# Reshaping a nanobody against a Xenorhabdus carrier domain

The surface that this nanobody comes to cover is built mostly from helices, with loops alongside, and mixes hydrophobic side chains with polar and acidic ones. It belongs to a carrier domain-containing protein from Xenorhabdus, and the sequence used may be just one domain of that protein.

Target sequence: MNKYISVVCEELSAILFIEKNGIDEKSSLINELGADSLDVIDLSFNLSKKLKITMPTKSVFAHANDILPESCLARLLDGDILTHEGKGLLIHSCYRYTEEQLNAINTLGDVFGETNVHNWASLCQAVCESNGKSADEVIIGEIEKYCSGILAKS

Starting nanobody (VHH): QVQLVESGGGSVQAGGSLRLSCAASGSTSGIKVYGWFRQAPGKEREGVAALLVPFLVMYYADSVKGRFTVSLDNAKNTVYLQMNSLKPEDTALYYCAAETRYRRTNLAPENYDYWGQGTQVTVSA

Backbone model:
Amino acid sequence: MNKYISVVCEELSAILFIEKNGIDEKSSLINELGADSLDVIDLSFNLSKKLKITMPTKSVFAHANDILPESCLARLLDGDILTHEGKGLLIHSCYRYTEEQLNAINTLGDVFGETNVHNWASLCQAVCESNGKSADEVIIGEIEKYCSGILAKS
Amino acid sequence: QVQLVESGGGSVQAGGSLRLSCAASGSTSGIKVYGWFRQAPGKEREGVAALLVPFLVMYYADSVKGRFTVSLDNAKNTVYLQMNSLKPEDTALYYCAAETRYRRTNLAPENYDYWGQGTQVTVSA
């Protein structure tokens, strides 16, 4: 088992009062494990302390909403609905969403609801390996790189 | 301190649309949640919609889901409520609210410290 998967499972077990053996890497926090937004925030703080990294202050699309011009943001989102290019951003993010997950993800609410242990573990690993960057810096850099690529092809 | 000012209320016929705005000023960088609430005469204030800022996640009361949309222009510190397919039962005084701390529930009025003065929405049959 990846050490980041193990750490995420341990923290979720403690936060949600569920046995660790009922949690695996494909378990979605909200939709399957019953976490709410406060539990996700608690997970993030606990992982920050345990791994000694700076966890994200905003989700991928919250960062995108804040930093992208409207013309680029509109390529990724139609309201709260993800476009094909919006789903592409998720796959290319440090959360490492999979094509299989995207079958159940159409809206921003689905992103929040379907984010799983693998996604959180992948984020933690990417930040730990980033040579001192915060999660926000990693995510913002990925958004900028992705959007430069799609704008060059339009 | 956070100040909230609603606008965009008015009278429309059933089936019509309105867009409410809520301009936030003051110490807005700490806001974690925006909420829209409403209070009809003789009723308790009820949650309509909320937006969890760090995740850009929206919550809706069942009675408005599919008809109302909350959104945020973070550069303008303005949250919107687009109200479509309005019904007479949507008639109420609508309030914008904000909270700087995370709470377990986002449609509960007791979890918000900052409130606007309200804007009236009247939907005639």

Residues are numbered sequentially along each chain, not by an antibody scheme. On the target, the hydrophobic residues of this surface include Leu38, Val40, Ile41, Phe61, Leu108 and Phe112. Among them lie Ser37, Ser59 and Asn65, and the acidic Asp36, Asp39, Asp66 and Asp80.

All structures and binding effects here are computed, and none has been measured. Each mutant is made from the running best and compared with it, beginning with the starting nanobody.

## The CDR2 and CDR3 loops

What does F55L, in the binder's CDR2, do?

Prediction: Predicted affinity falls. Leucine keeps the position hydrophobic but gives up the aromatic ring. Neither the starting nanobody nor this mutant can be placed reliably on the target, so no particular contact accounts for the difference.

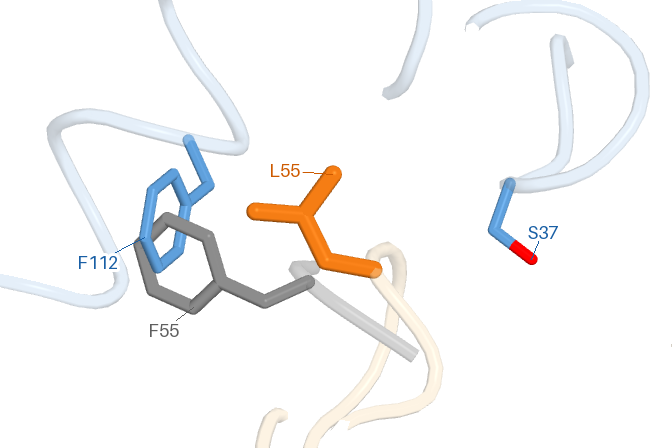
F55L is shown near target Ser37 and Phe112, with the old binder laid onto the new pose, the old side chain gray, the new one orange and target residues blue. Each close-up shows one of several predicted models, with close polar atoms joined by dashes; the text goes by what most predictions agree on, which may be fewer bonds.

What happens when L56M in CDR2 is combined with R103H and R104F in CDR3?

Prediction: Together they give a predicted loss. CDR2 gains a more flexible side chain, while CDR3 trades positive charges for rings. The binding mode is uncertain, and the effects of the replacements cannot be separated.

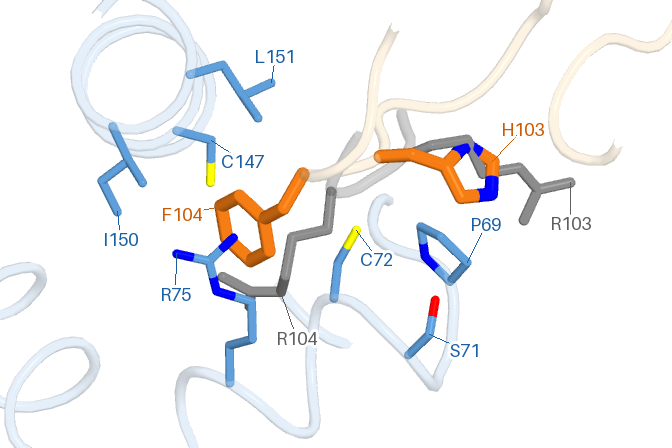
R104F and R103H appear with target residues including Pro69, Cys72, Arg75 and Ile150, the old binder laid onto the new pose.

How does V57W in CDR2 fare?

Prediction: It is predicted to be damaging. Tryptophan may be too bulky to stand in for valine, though there is no dependable structure to confirm this.

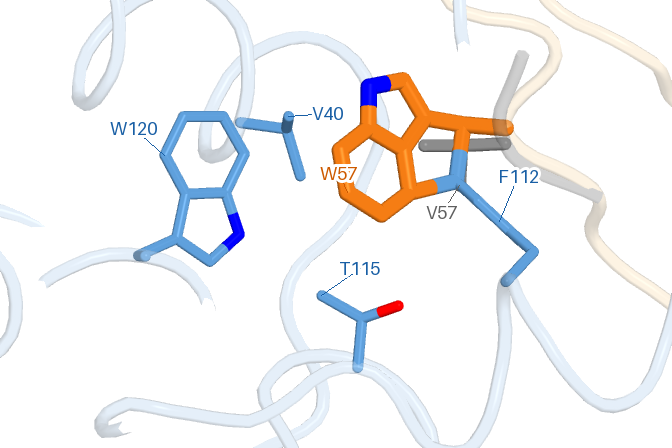
V57W is drawn with target Val40, Phe112, Thr115 and Trp120, the old binder overlaid on the new pose.

What is the effect of F55Q?

Prediction: Predicted affinity is lower. A polar amide takes the place of the ring, which may cost useful hydrophobic surface, but the nanobody's placement remains unsettled.

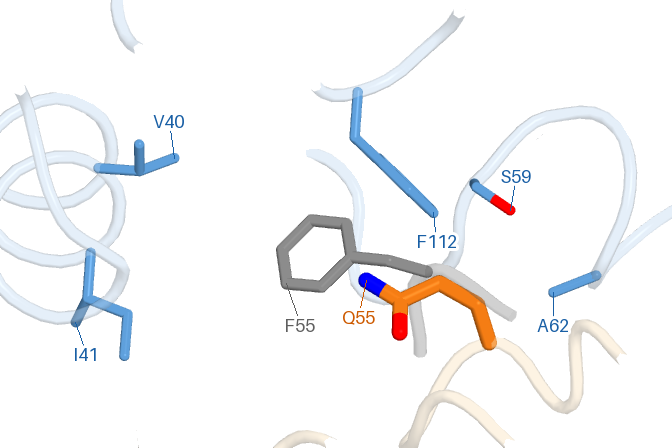
F55Q is shown among target Val40, Ile41, Ser59, Ala62 and Phe112.

What about F55V in CDR2 together with Y102T and N106T in CDR3?

Prediction: The result is a predicted loss. All three positions become short and branched, and each loop loses an aromatic ring. No trustworthy contacts are available to show which change matters.

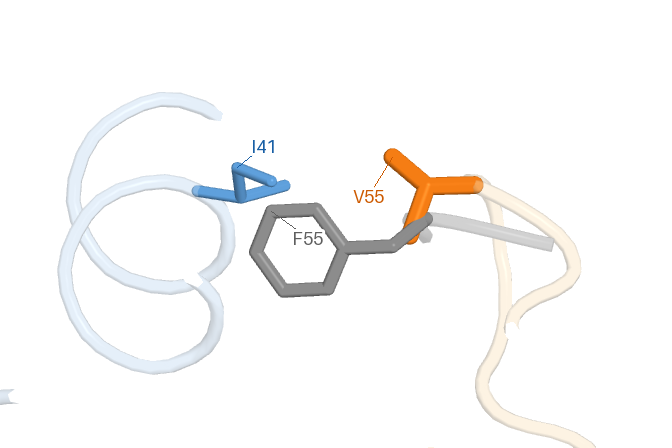
F55V appears beside target Ile41, the old binder laid onto the new pose.

How does L56A affect binding?

Prediction: Predicted affinity falls. Alanine leaves little side chain to bury against the target, a plausible cause that the uncertain complex cannot confirm.

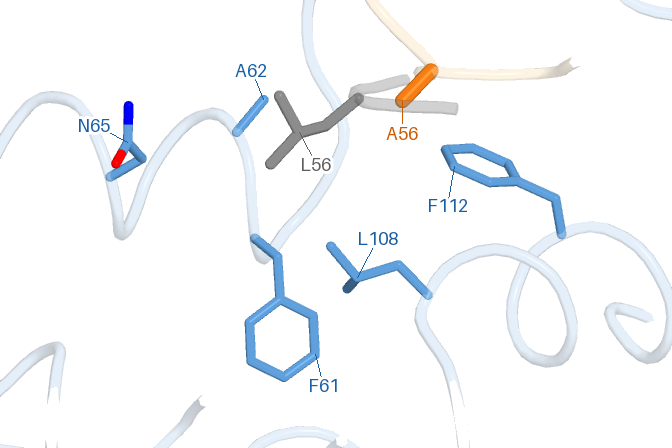
L56A is drawn with target Phe61, Ala62, Asn65, Leu108 and Phe112.

What follows from F55Y?

Prediction: This replacement is predicted to be damaging, although it only adds a hydroxyl to the ring. Again no clear binding mode emerges. Taken with leucine and glutamine, it suggests that binder position 55 prefers a side chain that is both aromatic and nonpolar.

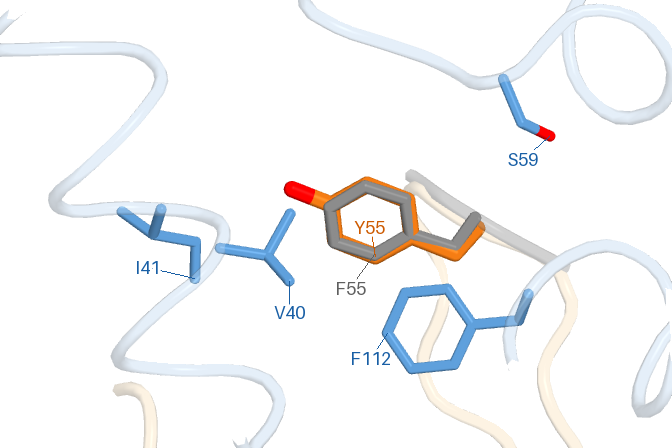
F55Y is shown with target Val40, Ile41, Ser59 and Phe112.

What does R104S do in CDR3?

Prediction: It brings a predicted loss. Serine has neither the reach nor the positive charge of arginine, which could matter against an acidic surface, but this mutant's contacts cannot be assigned.

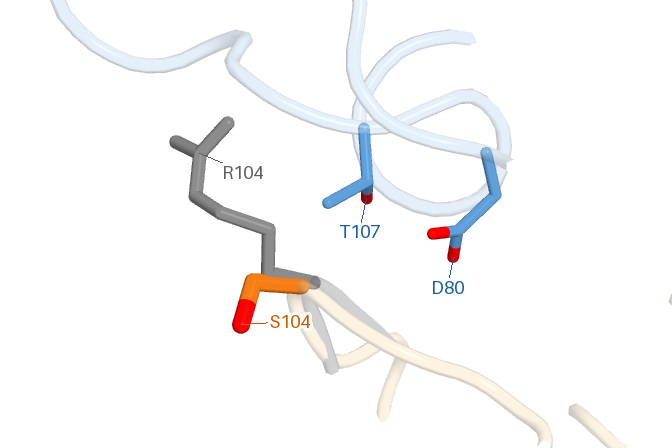
R104S appears with target Asp80 and Thr107, the old binder overlaid on the new pose.

How does V57I compare with the running best?

Prediction: Predicted affinity is lower. Like tryptophan, isoleucine enlarges the side chain, and it too leaves the complex poorly defined. None of the replacements so far is kept, so the starting nanobody remains the running best.

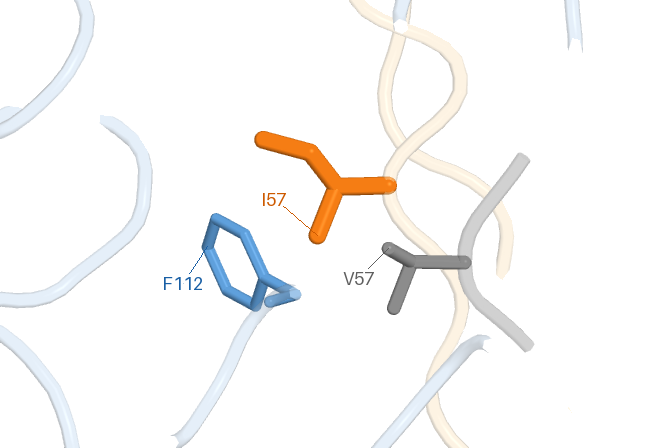
V57I is drawn beside target Phe112.

What happens with P54E in CDR2?

Prediction: Predicted affinity rises sharply, and this mutant becomes the running best. The nanobody now takes a well-defined position, in which the backbone of its Glu54 forms a hydrogen bond with the backbone of target Ser59.

Proline restricts the shape of a loop and has no backbone NH to donate. Removing it plausibly lets CDR2 pair with the target loop that carries Ser59. Because this contact uses the main chain, losing proline may matter more than gaining glutamate's charge, although this mutant alone cannot separate the two.

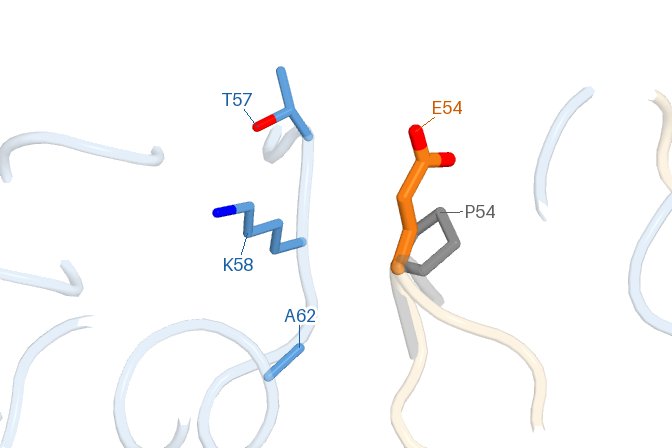
P54E is shown with target Thr57, Lys58 and Ala62.

## In and around the target's hydrophobic patch

What comes of L56Y in CDR2 with R103S and N106Y in CDR3?

Prediction: There is a large predicted gain, and all three replacements are carried forward. Binder Leu56 rests against target Phe61, Ala62, Asn65 and Leu108. Tyr56 keeps those neighbours and adds a hydrogen bond to Asn65. A ring with a polar tip seems well matched to a hydrophobic patch that has an amide beside it.

In CDR3, Ser103 only grazes target Ser37 and Leu38, as the arginine does before it. Binder Asn106 has no lasting contact, whereas Tyr106 forms a hydrogen bond with target Ser37. Elsewhere, binder Thr69 comes up against target Gly79, and binder Arg104 loses its salt bridge to target Asp39. The new hydrogen bonds may contribute, but this comparison credits only the set as a whole.

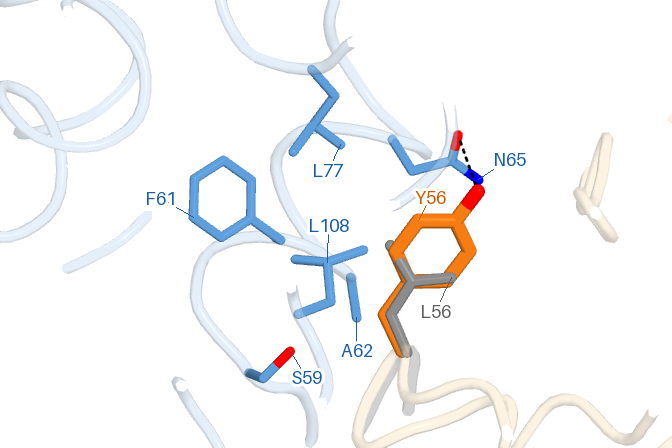
L56Y is drawn with target Ser59, Phe61, Ala62, Asn65, Leu77 and Leu108.

What does V57T change?

Prediction: It is predicted to be advantageous and joins the running best. Threonine is close to valine in size and shape, and both lie against target Phe112. The new contacts appear elsewhere: binder Met58 and Thr69 now touch target Asp80, and binder Tyr60 forms a hydrogen bond with it.

Exchanging a methyl for a hydroxyl may let this stretch of the nanobody settle closer to the Asp80 loop. A preference for a compact residue would also fit the predicted losses with tryptophan and isoleucine, though those come from the starting background.

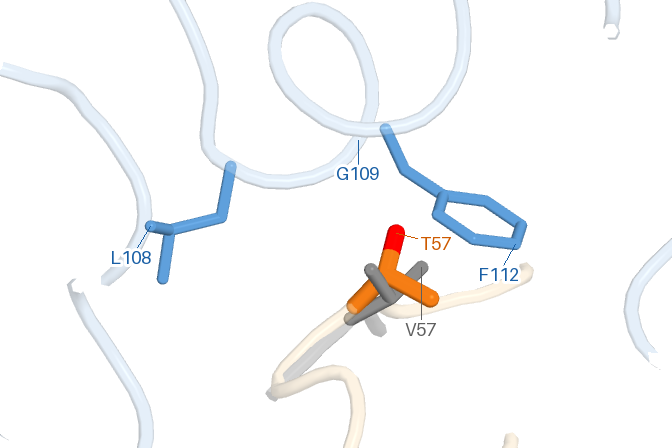
V57T appears with target Leu108, Gly109 and Phe112.

How does V53I in CDR2 turn out?

Prediction: Predicted affinity falls, so Val53 stays. Either side chain makes only glancing contact with target Ala62. Binder Tyr102 gains contact with target Leu38, while binder Thr69 parts from target Asp80. The extra bulk may shift the nanobody a little, but the contacts do not clearly explain the result.

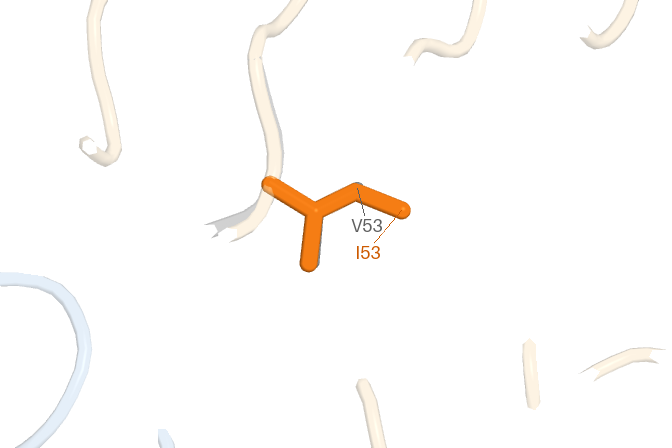
V53I is shown with no target residue near enough to be drawn.

What is the effect of Y56M?

Prediction: Predicted affinity is much lower, and the mutant is set aside. Methionine still lies against target Phe61, Ala62, Asn65 and Leu108, but the hydrogen bond to Asn65 disappears, as does the one between binder Tyr60 and target Asp80. Covering the patch is apparently not enough. Tyrosine's rigid ring and hydrogen bonding may also hold the neighbouring framework in place.

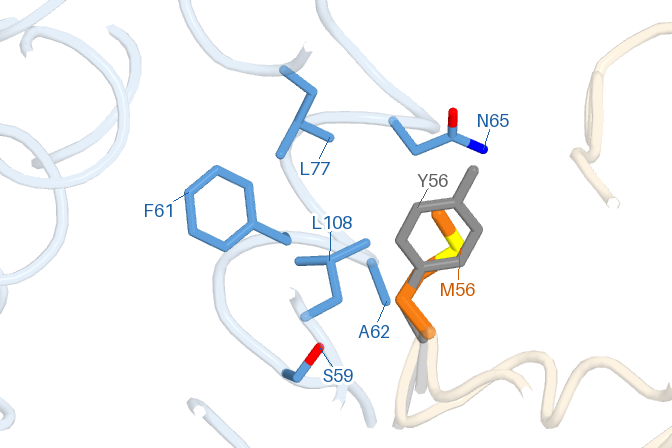
Y56M is drawn with target Ser59, Phe61, Ala62, Asn65, Leu77 and Leu108.

What about Y56L, which restores the starting residue?

Prediction: The reversal gives a large predicted loss, and Tyr56 is retained. Leucine touches target Phe61, Ala62 and Leu108 but neither packs against Asn65 nor bonds to it. Binder Phe55 also loses contact with target Ser37, and binder Tyr60 and Thr69 let go of target Asp80.

This mutant isolates one member of the earlier triple replacement and shows that Tyr56 matters in its own right in the current design. Methionine and leucine both lack its ring and hydroxyl, so either feature, or both, could be responsible.

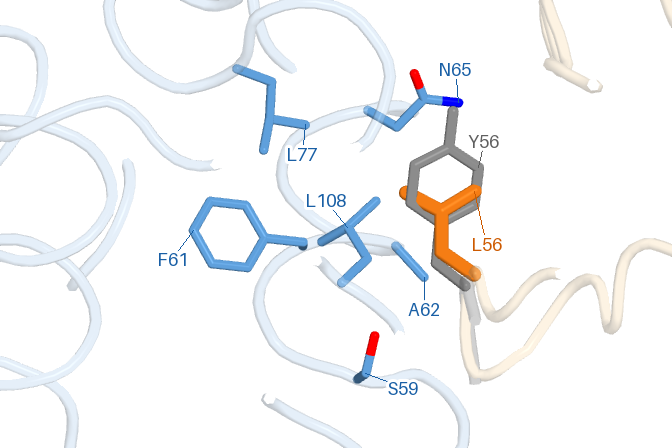
Y56L appears among target Ser59, Phe61, Ala62, Asn65, Leu77 and Leu108.

## CDR3 and the target stretch from Asp36 to Ile41

What does R104L do?

Prediction: It is predicted to be severely damaging and is not kept. In the running best, binder Arg104 lies along target Asp36 and Leu38 and forms salt bridges with Asp36 and, once again, Asp39. With leucine, the nanobody can no longer be placed reliably at all. A hydrophobic side chain cannot pair with those carboxylates, which suggests that the charge helps anchor CDR3.

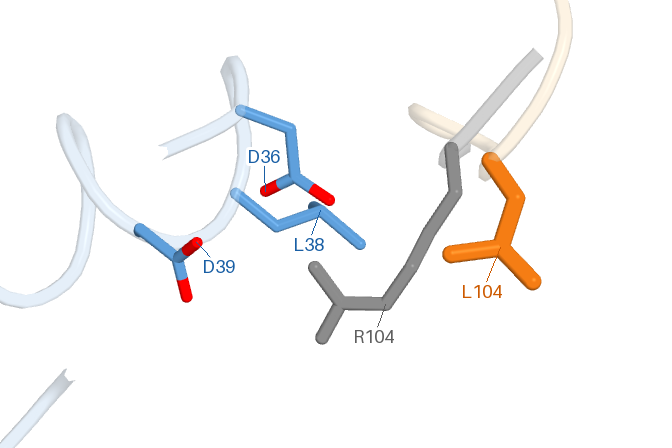
R104L is shown with target Asp36, Leu38 and Asp39, the mutant laid onto the earlier design's pose.

How does R104T fare?

Prediction: Predicted affinity falls steeply, so Arg104 stays. Threonine only brushes target Asp36, without the salt bridges or the contact with Leu38. Binder Met58 and Thr69 also lose their contact with target Asp80. Polarity alone seems to be no substitute for length and positive charge, a reading that also fits the earlier serine mutant.

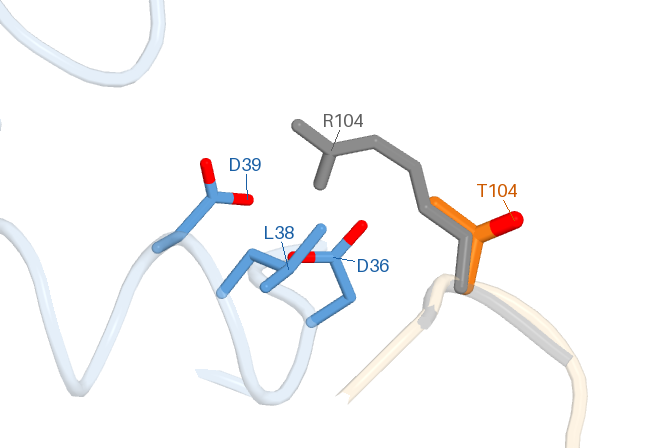
R104T is drawn with target Asp36, Leu38 and Asp39.

What happens with Y102F?

Prediction: The outcome is a predicted loss, and Tyr102 is kept. Tyrosine rests on target Ile41, while phenylalanine reaches Ser37 and Leu38 as well. However, binder Met58, Tyr60 and Thr69 all lose their interactions with target Asp80. Removing the hydroxyl may let CDR3 settle differently, improving local packing at the expense of another part of the interface.

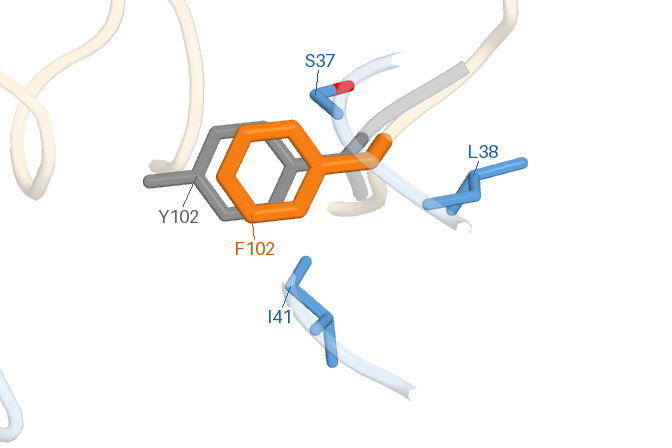
Y102F appears with target Ser37, Leu38 and Ile41.

## The whole interface

The best design overall carries P54E, L56Y, V57T, R103S and N106Y. Its predicted affinity is far higher than that of the starting nanobody, and its modelled interface is well defined.

Final sequence: QVQLVESGGGSVQAGGSLRLSCAASGSTSGIKVYGWFRQAPGKEREGVAALLVEFYTMYYADSVKGRFTVSLDNAKNTVYLQMNSLKPEDTALYYCAAETRYSRTYLAPENYDYWGQGTQVTVSA

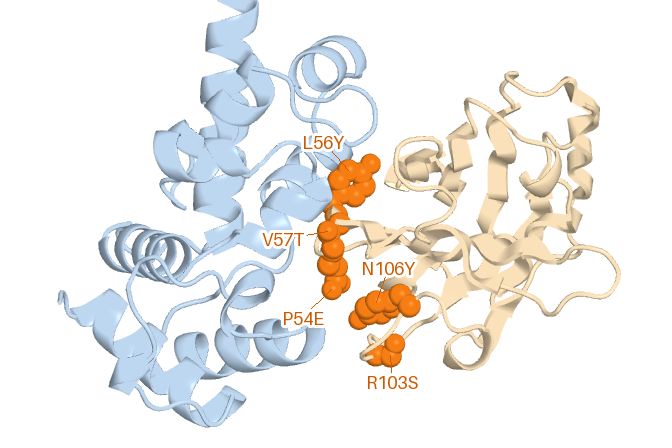
The whole final complex is shown with the target pale blue, the binder pale orange and the side chains that differ from the start as orange spheres.

In CDR2, the predictions favor a backbone that can form hydrogen bonds with target Ser59, with glutamate rather than proline at position 54. They favor phenylalanine at 55, whose nonpolar ring meets target Ser37, Val40, Ile41 and Phe112, and tyrosine at 56, which covers target Phe61, Ala62 and Leu108 while bonding to Asn65. Compact residues suit the flanks: valine at 53 and threonine at 57.

In CDR3, they favor the long, positive Arg104 opposite target Asp36 and Asp39, and Tyr102 against target Ile41. The backbone of binder Ser103 bonds to target Ser37 in the final model, as does Tyr106, though neither replacement is tested alone. Binder Met58 and the framework residues Tyr60 and Thr69 engage target Asp80, while framework Leu72 and Asn74 bond to target Asn65 and Asp66, respectively.

The changes to avoid, according to these predictions, are extra bulk at binder positions 53 and 57, a polar or non-aromatic residue at 55, a simple hydrophobic chain at 56, and an uncharged residue at 104. Added local packing also deserves caution when it comes at the cost of contacts with target Asp80.